Scientist: What surface does this nanobody cover on its target, a DUF4176 domain-containing protein from Eubacteriales? Here are the sequences.

Target: MVMNKKIEQLLPIGTVVRIKGAKKRIMIHGIMIKIGDTNYDYAGVLYPEGLLGTESQIAFQAEDIDKIDFIGFIDAERQAFIAEQVIKQESEESNE

Starting binder: QVQLVETGGGLVQAGGSLRLSCAASGRTFSGYAMAWFRQAPGTEREFVALIDADDRTNYADSVKGRFVISRDNDKNMAYLQMNSLKSEDTAIYYCGASLVARPDYFGKGPLGVYWGQGTQVTVSS

In silico complex, binder last:
């Protein structure tokens, strides 16, 4: 089954976003996060404070993003990692 | 140290009113969504009301028209005005805070959600 979201569309870590209905910004520091039985597109920390403790982290989905203020670093290494994750996902969707 | 403390619970007769307060300390929550959830014995915690940082509100169908959520950012407070109370409203009421203003996020993950200790509301006939 094809999900509505594609790994190729994930924002890079270091991206700074605004969340719908919130007035603090978040810097993305993780992608494809599983917490318990729930998958999240992103995990992030408060901007500009960063990681102050576990309570300063938040998991969220791409649809929760209201605005992107800064797009994180993208290079060949990052793109190779994403390509590997796409292949892994396609393999898992094909296996039974 | 971040704390949310609920007050205003108690015993009230059906048809009556109560106002719950949630006092926050250790962090300013004006940029967060604030929410009320409740839990009756033997059940899971259920959504009641939410107010986001832009003062937009969302209510469970069971309380629409009877409950009003509000906030006072200068005092770092959130409130739940409960009117036309029913026996079914009997529960422990919890105040919560999160940057993600979606009720299902308050119940799904431990990350980024703050909770108070709860206040008992008992509605008698």
């Amino acid at each position: 089954m094809v999900m509505n979201k594609k790994i190729e569309q994930l924002l890079p870590i270091g991206t700074v976003v605004r969340i719908k209905g919130a007035k603090k910004r978040i810097m993305i520091h993780g992608i494809m996060i599983k917490i318990g039985d729930t998958n999240y597109d992103y995990a992030g920390v408060l901007y500009p404070e960063g990681l102050l403790g576990t309570e300063s982290q938040i998991a969220f989905q791409a649809e929760d993003i209201d605005k992107i203020d800064f797009i994180g670093f993208i290079d060949a290494e990052r793109q190779a990692f994403i390509a590997e994750q796409v292949i892994k996902q396609e393999s898992e969707e094909s296996n039974e | 140290q971040v704390q949310l403390v609920e007050t205003g619970g108690g015993l009230v007769q059906a048809g009556g009113s109560l106002r719950l307060s949630c006092a926050a300390s250790g962090r300013t929550f004006s940029g967060y969504a604030m929410a009320w959830f409740r839990q009756a014995p033997g059940t899971e915690r259920e959504f009641v009301a939410l107010i986001d940082a832009d003062d937009r509100t969302n209510y469970a169908d069971s309380v629409k028209g009877r409950f009003v959520i509000s906030r006072d950012n200068d005092k770092n407070m959130a409130y739940l005005q409960m009117n036309s109370l029913k026996s079914e409203d009997t529960a422990i009421y919890y105040c919560g805070a999160s940057l993600v203003a979606r009720p299902d996020y308050f119940g799904k993950g431990p990350l980024g959600v703050y909770w108070g200790q709860g206040t008992q509301v008992t509605v008698s006939s």

Colleague: It covers largely hydrophobic strands, bordered by a lysine-rich loop (Lys20 to Lys24) and an acidic patch (Glu63 and Asp64). No binder here has been made or tested; structures and outcomes alike are computed. Each chain is numbered sequentially, and mutations are always in the binder.

Scientist: The first trial puts proline in place of Ala101, a CDR3 residue that grazes the target's Lys20. Where does it stand against the start?

Colleague: About level in predicted binding, so the start remains the running best. Proline rests against target Lys20 and Gly21, apparently adding little.

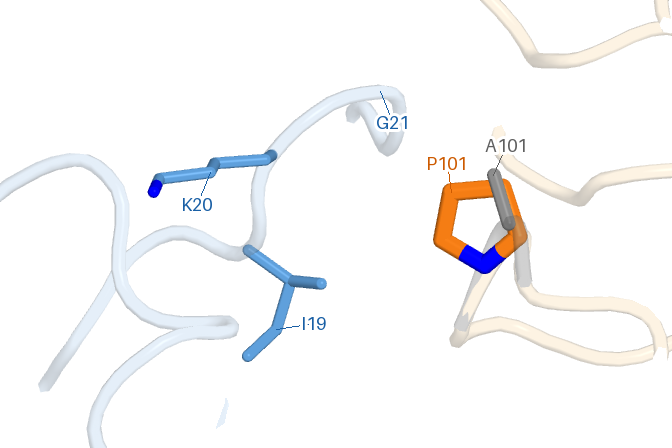
Proline in place of Ala101 near target Lys20 and Gly21, with the old side chain gray, the new one orange and target residues blue. Only one of the repeated predictions is pictured each time, with dashes for its possible hydrogen bonds; the text counts only contacts that most of the models share.

Scientist: Take glutamine in place of Asp54 in CDR2 and lysine in place of Arg102 in CDR3. The aspartate brushes target Gly21 and Lys23; the arginine forms salt bridges with Glu63 and Asp64. Does the fit improve?

Colleague: No, predicted binding is far worse, so both are dropped. No reliable pose emerges. Lysine may not reproduce arginine's broad pairing with carboxylates, but either mutation could be responsible.

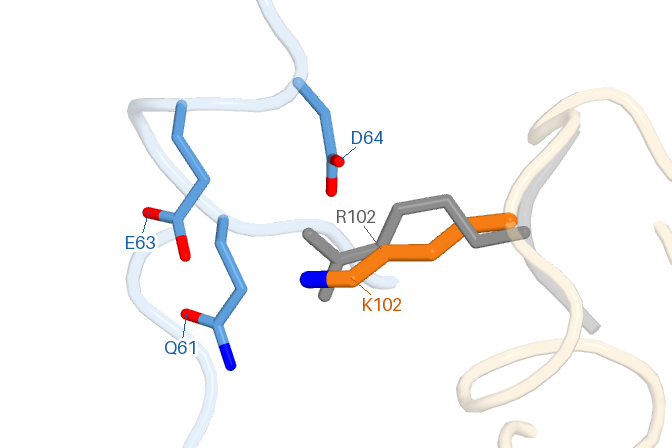
Lysine in place of Arg102, overlaid on the earlier pose, near target Glu63 and Asp64.

Scientist: In CDR3, Tyr105 contacts target Tyr40, Ala59 and Phe60 and hydrogen-bonds to Gln61 and Asp64, while Leu111 lies against Ile35 and Gln57 through Ala59. Could lysine in place of Tyr105 with serine in place of Leu111 cost some grip?

Colleague: No, the modelled grip stays about the same, and neither is kept. Both new residues only skim the target, and binder Gly112 loses its backbone hydrogen bond to Gln57. New contacts from binder Gly31, Tyr32 and Leu99 to the lysine-rich loop may compensate.

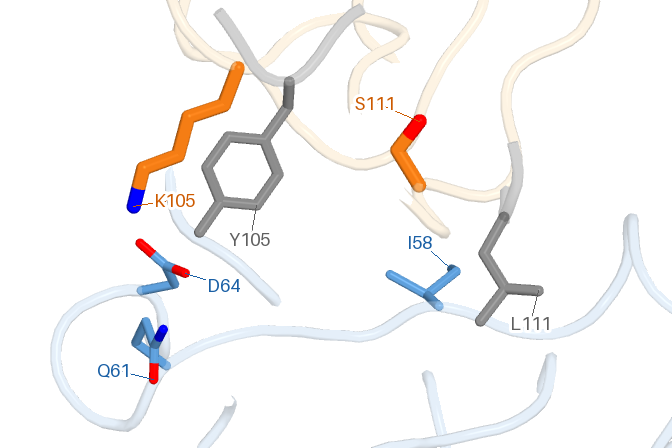
Lysine in place of Tyr105 and serine in place of Leu111 near target Ile58, Gln61 and Asp64, with the old binder overlaid on the new pose.

Scientist: Any binding penalty from glycine in place of Pro110, which sits in CDR3 against target Ile35?

Colleague: None; it's a predicted bonus, and this becomes the running best. Glycine merely grazes target Tyr40, so contacts don't explain the gain. Removing the rigid ring may let the loop settle more comfortably.

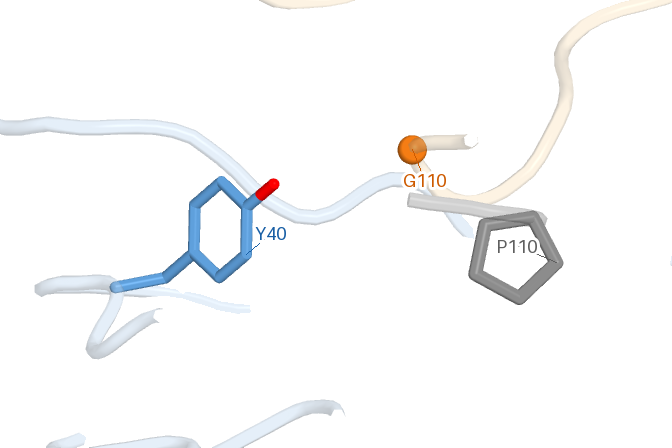
Glycine in place of Pro110 near target Tyr40, with the old binder overlaid on the new pose.

Scientist: Tyr105 now rests on target Tyr40 and Ala59, hydrogen-bonding to the latter's backbone. Can I order alanine in place of Tyr105 without losing binding?

Colleague: Yes, binding is expected to hold roughly steady, though the running best keeps tyrosine. Alanine makes no lasting contact, suggesting the ring is dispensable in this design.

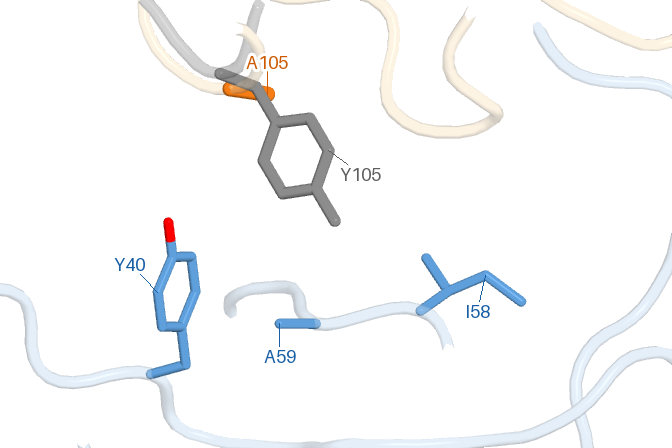
Alanine in place of Tyr105, with target Tyr40, Ile58 and Ala59.

Scientist: In CDR3, Val100 touches target Ile58, and Arg102 pairs with Asp64. Does asparagine in place of Val100 with histidine in place of Arg102 make a weaker or stronger partner?

Colleague: Much weaker, by prediction, with no dependable pose, so neither stays. A polar amide may suit the hydrophobic strand poorly, and mostly neutral histidine would probably forfeit the salt bridge. Their effects can't be separated.

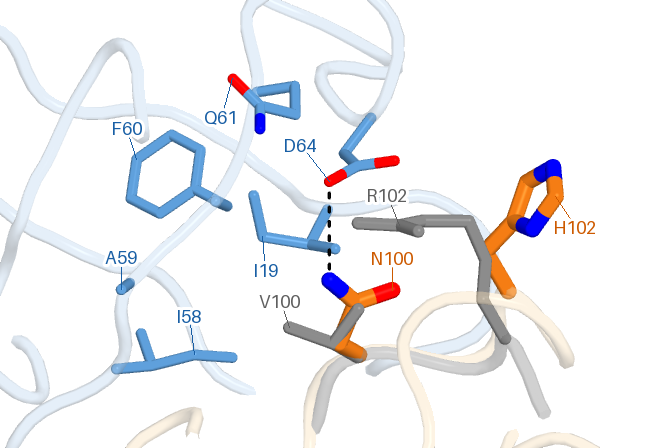
Asparagine in place of Val100 and histidine in place of Arg102, near target Ile58, Phe60 and Asp64.

Scientist: Consider aspartate in place of Thr28 in CDR1 and tryptophan in place of Leu111. The threonine has no steady contact; the leucine touches target Ile35 and Gln57 through Ala59. Where does this variant stand?

Colleague: Ahead in predicted binding, and both mutations join the running best. Tryptophan reaches target Ile33 while covering Ile35, Gln57 and Ile58. Asp28 makes no steady contact, so the larger hydrophobic surface is the likelier cause, though it isn't isolated.

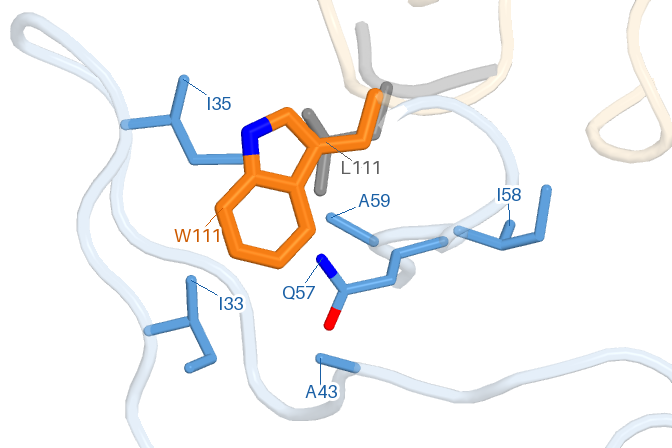
Tryptophan in place of Leu111, with target Ile33, Ile35, Gln57 and Ile58.

Scientist: CDR3's Leu99 lies against target Ala22, Lys24, Ile26 and Ile58, while Val100 only brushes Ile58 through Phe60 and Asp64. Does isoleucine in place of both Leu99 and Val100 improve complementarity?

Colleague: Yes, computed binding improves, and both carry forward. Ile99 meets target Ile19, Lys24, Ile26 and Leu46, and Ile100 settles on Ile58 and Phe60. Fuller hydrophobic packing seems to outweigh a lost salt bridge between binder Asp54 and target Lys23.

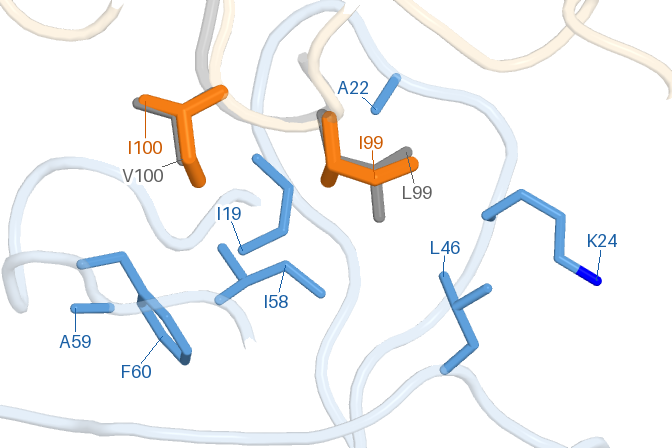
Isoleucine in place of Leu99 and Val100, with target Ile19, Leu46, Ile58 and Phe60.

Scientist: Ala101 touches target Gly21, and CDR3's Tyr114 skims Glu55 and Ser56. Could leucine in place of Ala101 with glutamine in place of Tyr114 loosen the grip?

Colleague: Yes, the predicted grip loosens greatly, and the pair is discarded. Leucine still touches target Gly21 and glutamine rests on Glu55, so the contacts leave the drop unexplained.

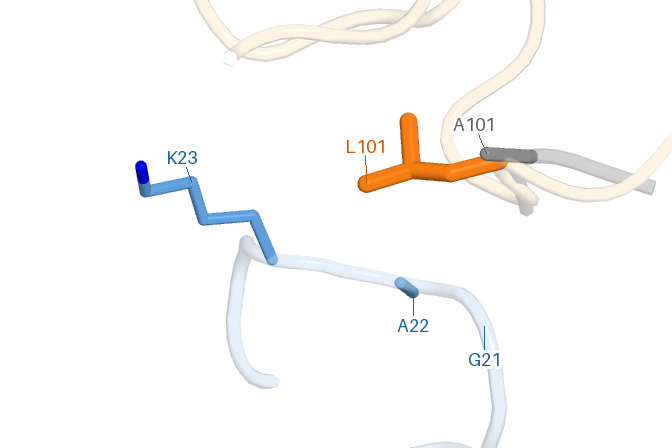
Leucine in place of Ala101 near target Gly21 to Lys23, with the old binder overlaid on the new pose.

Scientist: Any penalty from glutamate in place of Ile100, which sits on target Ile58 and Phe60?

Colleague: Yes, a large predicted penalty, so isoleucine stays. Glutamate keeps contact with target Ile58 but loses Phe60 and lies near Asp64. Placing a charge on a hydrophobic patch, beside a like charge, probably accounts for it.

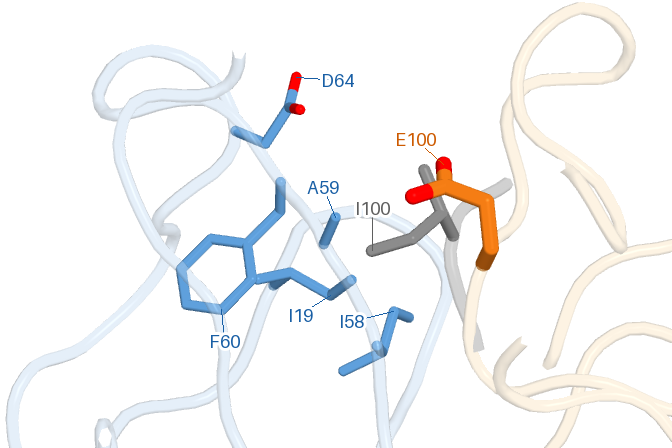
Glutamate in place of Ile100, with target Ile58, Phe60 and Asp64.

Scientist: Tyr105 still contacts target Tyr40 and Ala59. Can I safely order lysine in place of Tyr105 on its own?

Colleague: No, binding is expected to fall sharply, so tyrosine remains. Lysine trades those contacts for salt bridges with target Glu63 and Asp64. Since alanine, and lysine alongside Ser111, are tolerated in earlier designs, the cost seems to depend on the surrounding loop; contacts alone don't explain it.

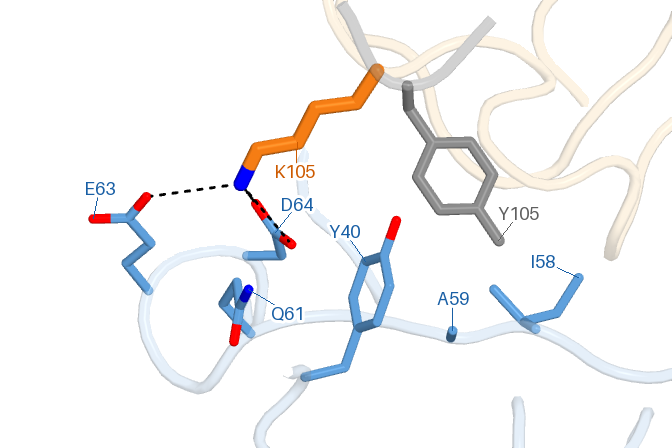
Lysine in place of Tyr105, with target Tyr40, Ala59, Glu63 and Asp64.

Scientist: CDR1's Gly31 shares a backbone hydrogen bond with target Lys23, and Ile99 contacts Ile19, Lys24, Ile26 and Leu46. With aspartate in place of Gly31 and leucine in place of Ile99, is the binder weaker or stronger?

Colleague: Far weaker in the predictions, so neither is adopted. Aspartate keeps the bond and leans on target Lys23 and Lys24, while leucine exchanges Ile19 and Leu46 for Ala22 and Ile58. Isoleucine's branching may fit better, though aspartate could share the blame.

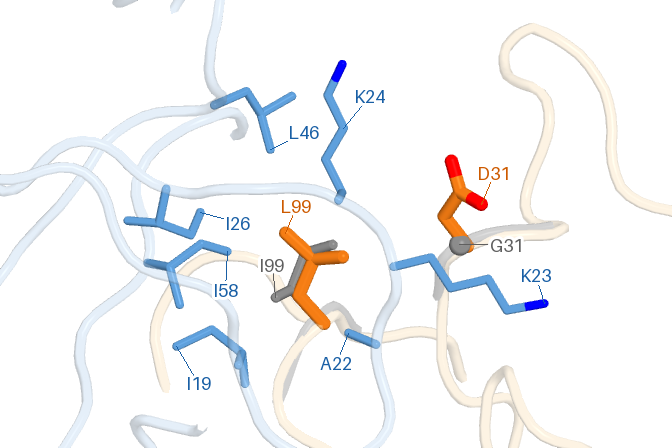
Aspartate in place of Gly31 and leucine in place of Ile99, near target Ile19, Lys23, Lys24 and Leu46.

Scientist: CDR2's Ala53 bonds backbone to backbone with target Gly21 and touches Ala22 and Lys23; CDR3's Gly112 bonds likewise with Gln57. Where does threonine in place of Ala53 with asparagine in place of Gly112 stand?

Colleague: Far behind in modelled binding, leaving the running best unchanged. Threonine still bonds to target Gly21, but asparagine only grazes Gln57 and Ile58, and binder Gly31 loses its bond to Lys23. Larger side chains may hinder the backbones' close approach.

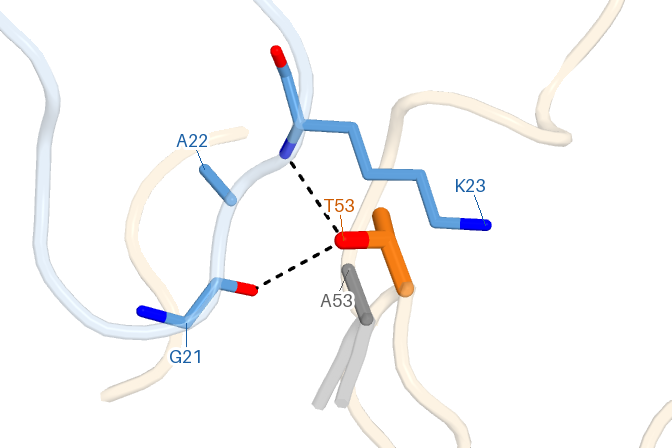
Threonine in place of Ala53, with target Gly21, Ala22 and Lys23.

Scientist: With Ala53 against that same loop and Tyr114 brushing target Glu55 and Ser56, does glutamine in place of Ala53 plus isoleucine in place of Tyr114 improve the fit?

Colleague: No, predicted binding worsens greatly, and both are set aside. There is no trustworthy pose to inspect. Crowding at binder position 53 would fit the threonine result too, but neither trial isolates it.

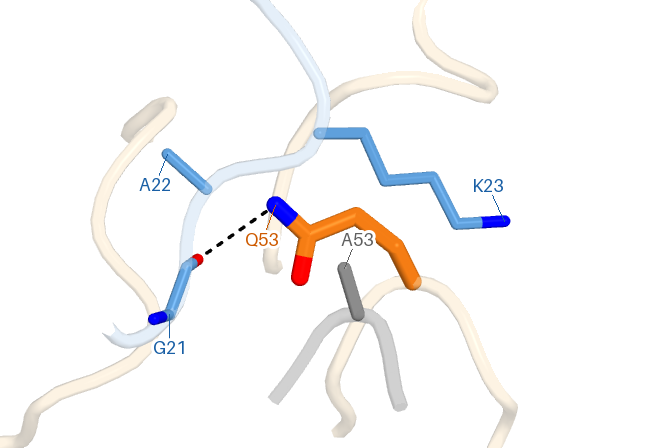
Glutamine in place of Ala53, with target Gly21, Ala22 and Lys23.

Scientist: Gly31 bonds to target Lys23, and Trp111 covers Ile35, Gln57 and Ile58. Could phenylalanine in place of both Gly31 and Trp111 cost some grip?

Colleague: Yes, the computed grip is much looser, so neither is retained. Phe111 keeps those contacts and adds target Ala43 and Ala59. Phe31 lies on target Lys24 and Leu46 but loses the backbone bond, as does binder Ala53. Despite new contacts elsewhere, disturbed pairing with the lysine-rich loop may be the cost.

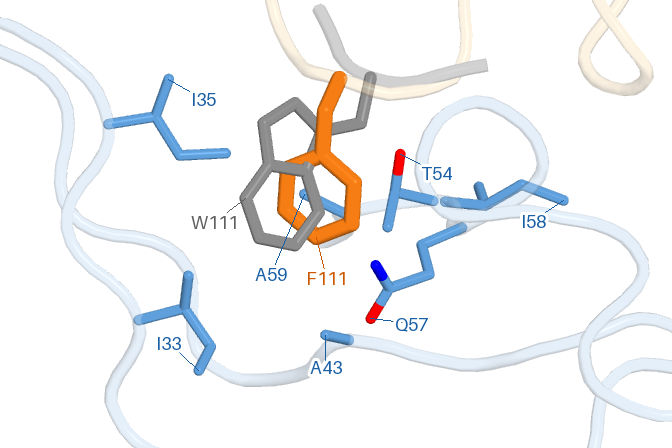
Phenylalanine in place of Trp111, with target Ile35, Ala43, Gln57 and Ile58.

Scientist: Ile100 rests on target Ile58 and Phe60, and Gly112 bonds to Gln57. Any penalty from phenylalanine in place of Ile100 with asparagine in place of Gly112?

Colleague: Yes, a heavy predicted one, and both are rejected. Phenylalanine additionally reaches target Ile19, Ile26 and Asp64, while asparagine bonds to Ala59 instead of Gln57. Binder Ile99 loses Ile26, and Tyr105 shifts off Ala59, so the added bulk may displace neighbours.

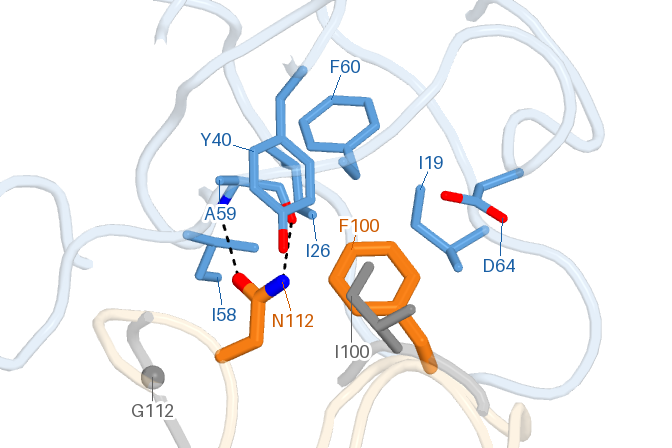
Phenylalanine in place of Ile100 and asparagine in place of Gly112, near target Ile26, Ile58, Ala59 and Phe60.

Scientist: Which design is best overall?

Colleague: The one carrying Asp28, Ile99, Ile100, Gly110 and Trp111. It is predicted to bind far better than the start, with a confidently modelled interface.

Its sequence: QVQLVETGGGLVQAGGSLRLSCAASGRDFSGYAMAWFRQAPGTEREFVALIDADDRTNYADSVKGRFVISRDNDKNMAYLQMNSLKSEDTAIYYCGASIIARPDYFGKGGWGVYWGQGTQVTVSS

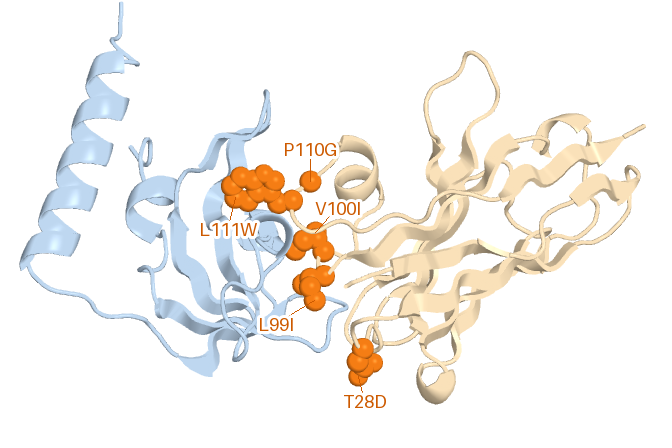
The final complex, with the target pale blue, the binder pale orange and side chains that differ from the start as orange spheres.

Scientist: So what does this target want from a binder?

Colleague: The predictions favor a hydrophobic CDR3 over the target's strands: isoleucines at 99 and 100 and tryptophan at 111, with flexible glycine at 110. They also favor keeping binder Arg102 opposite target Asp64, and small residues at binder positions 31, 53 and 112, whose backbones bond to target Lys23, Gly21 and Gln57 respectively. Much of that evidence comes from paired mutations. Binder Tyr105 is replaceable in some settings but safest retained. The things to avoid are negative charge at 100, bulk where backbones meet, and assuming that extra salt bridges or contacts mean tighter predicted binding.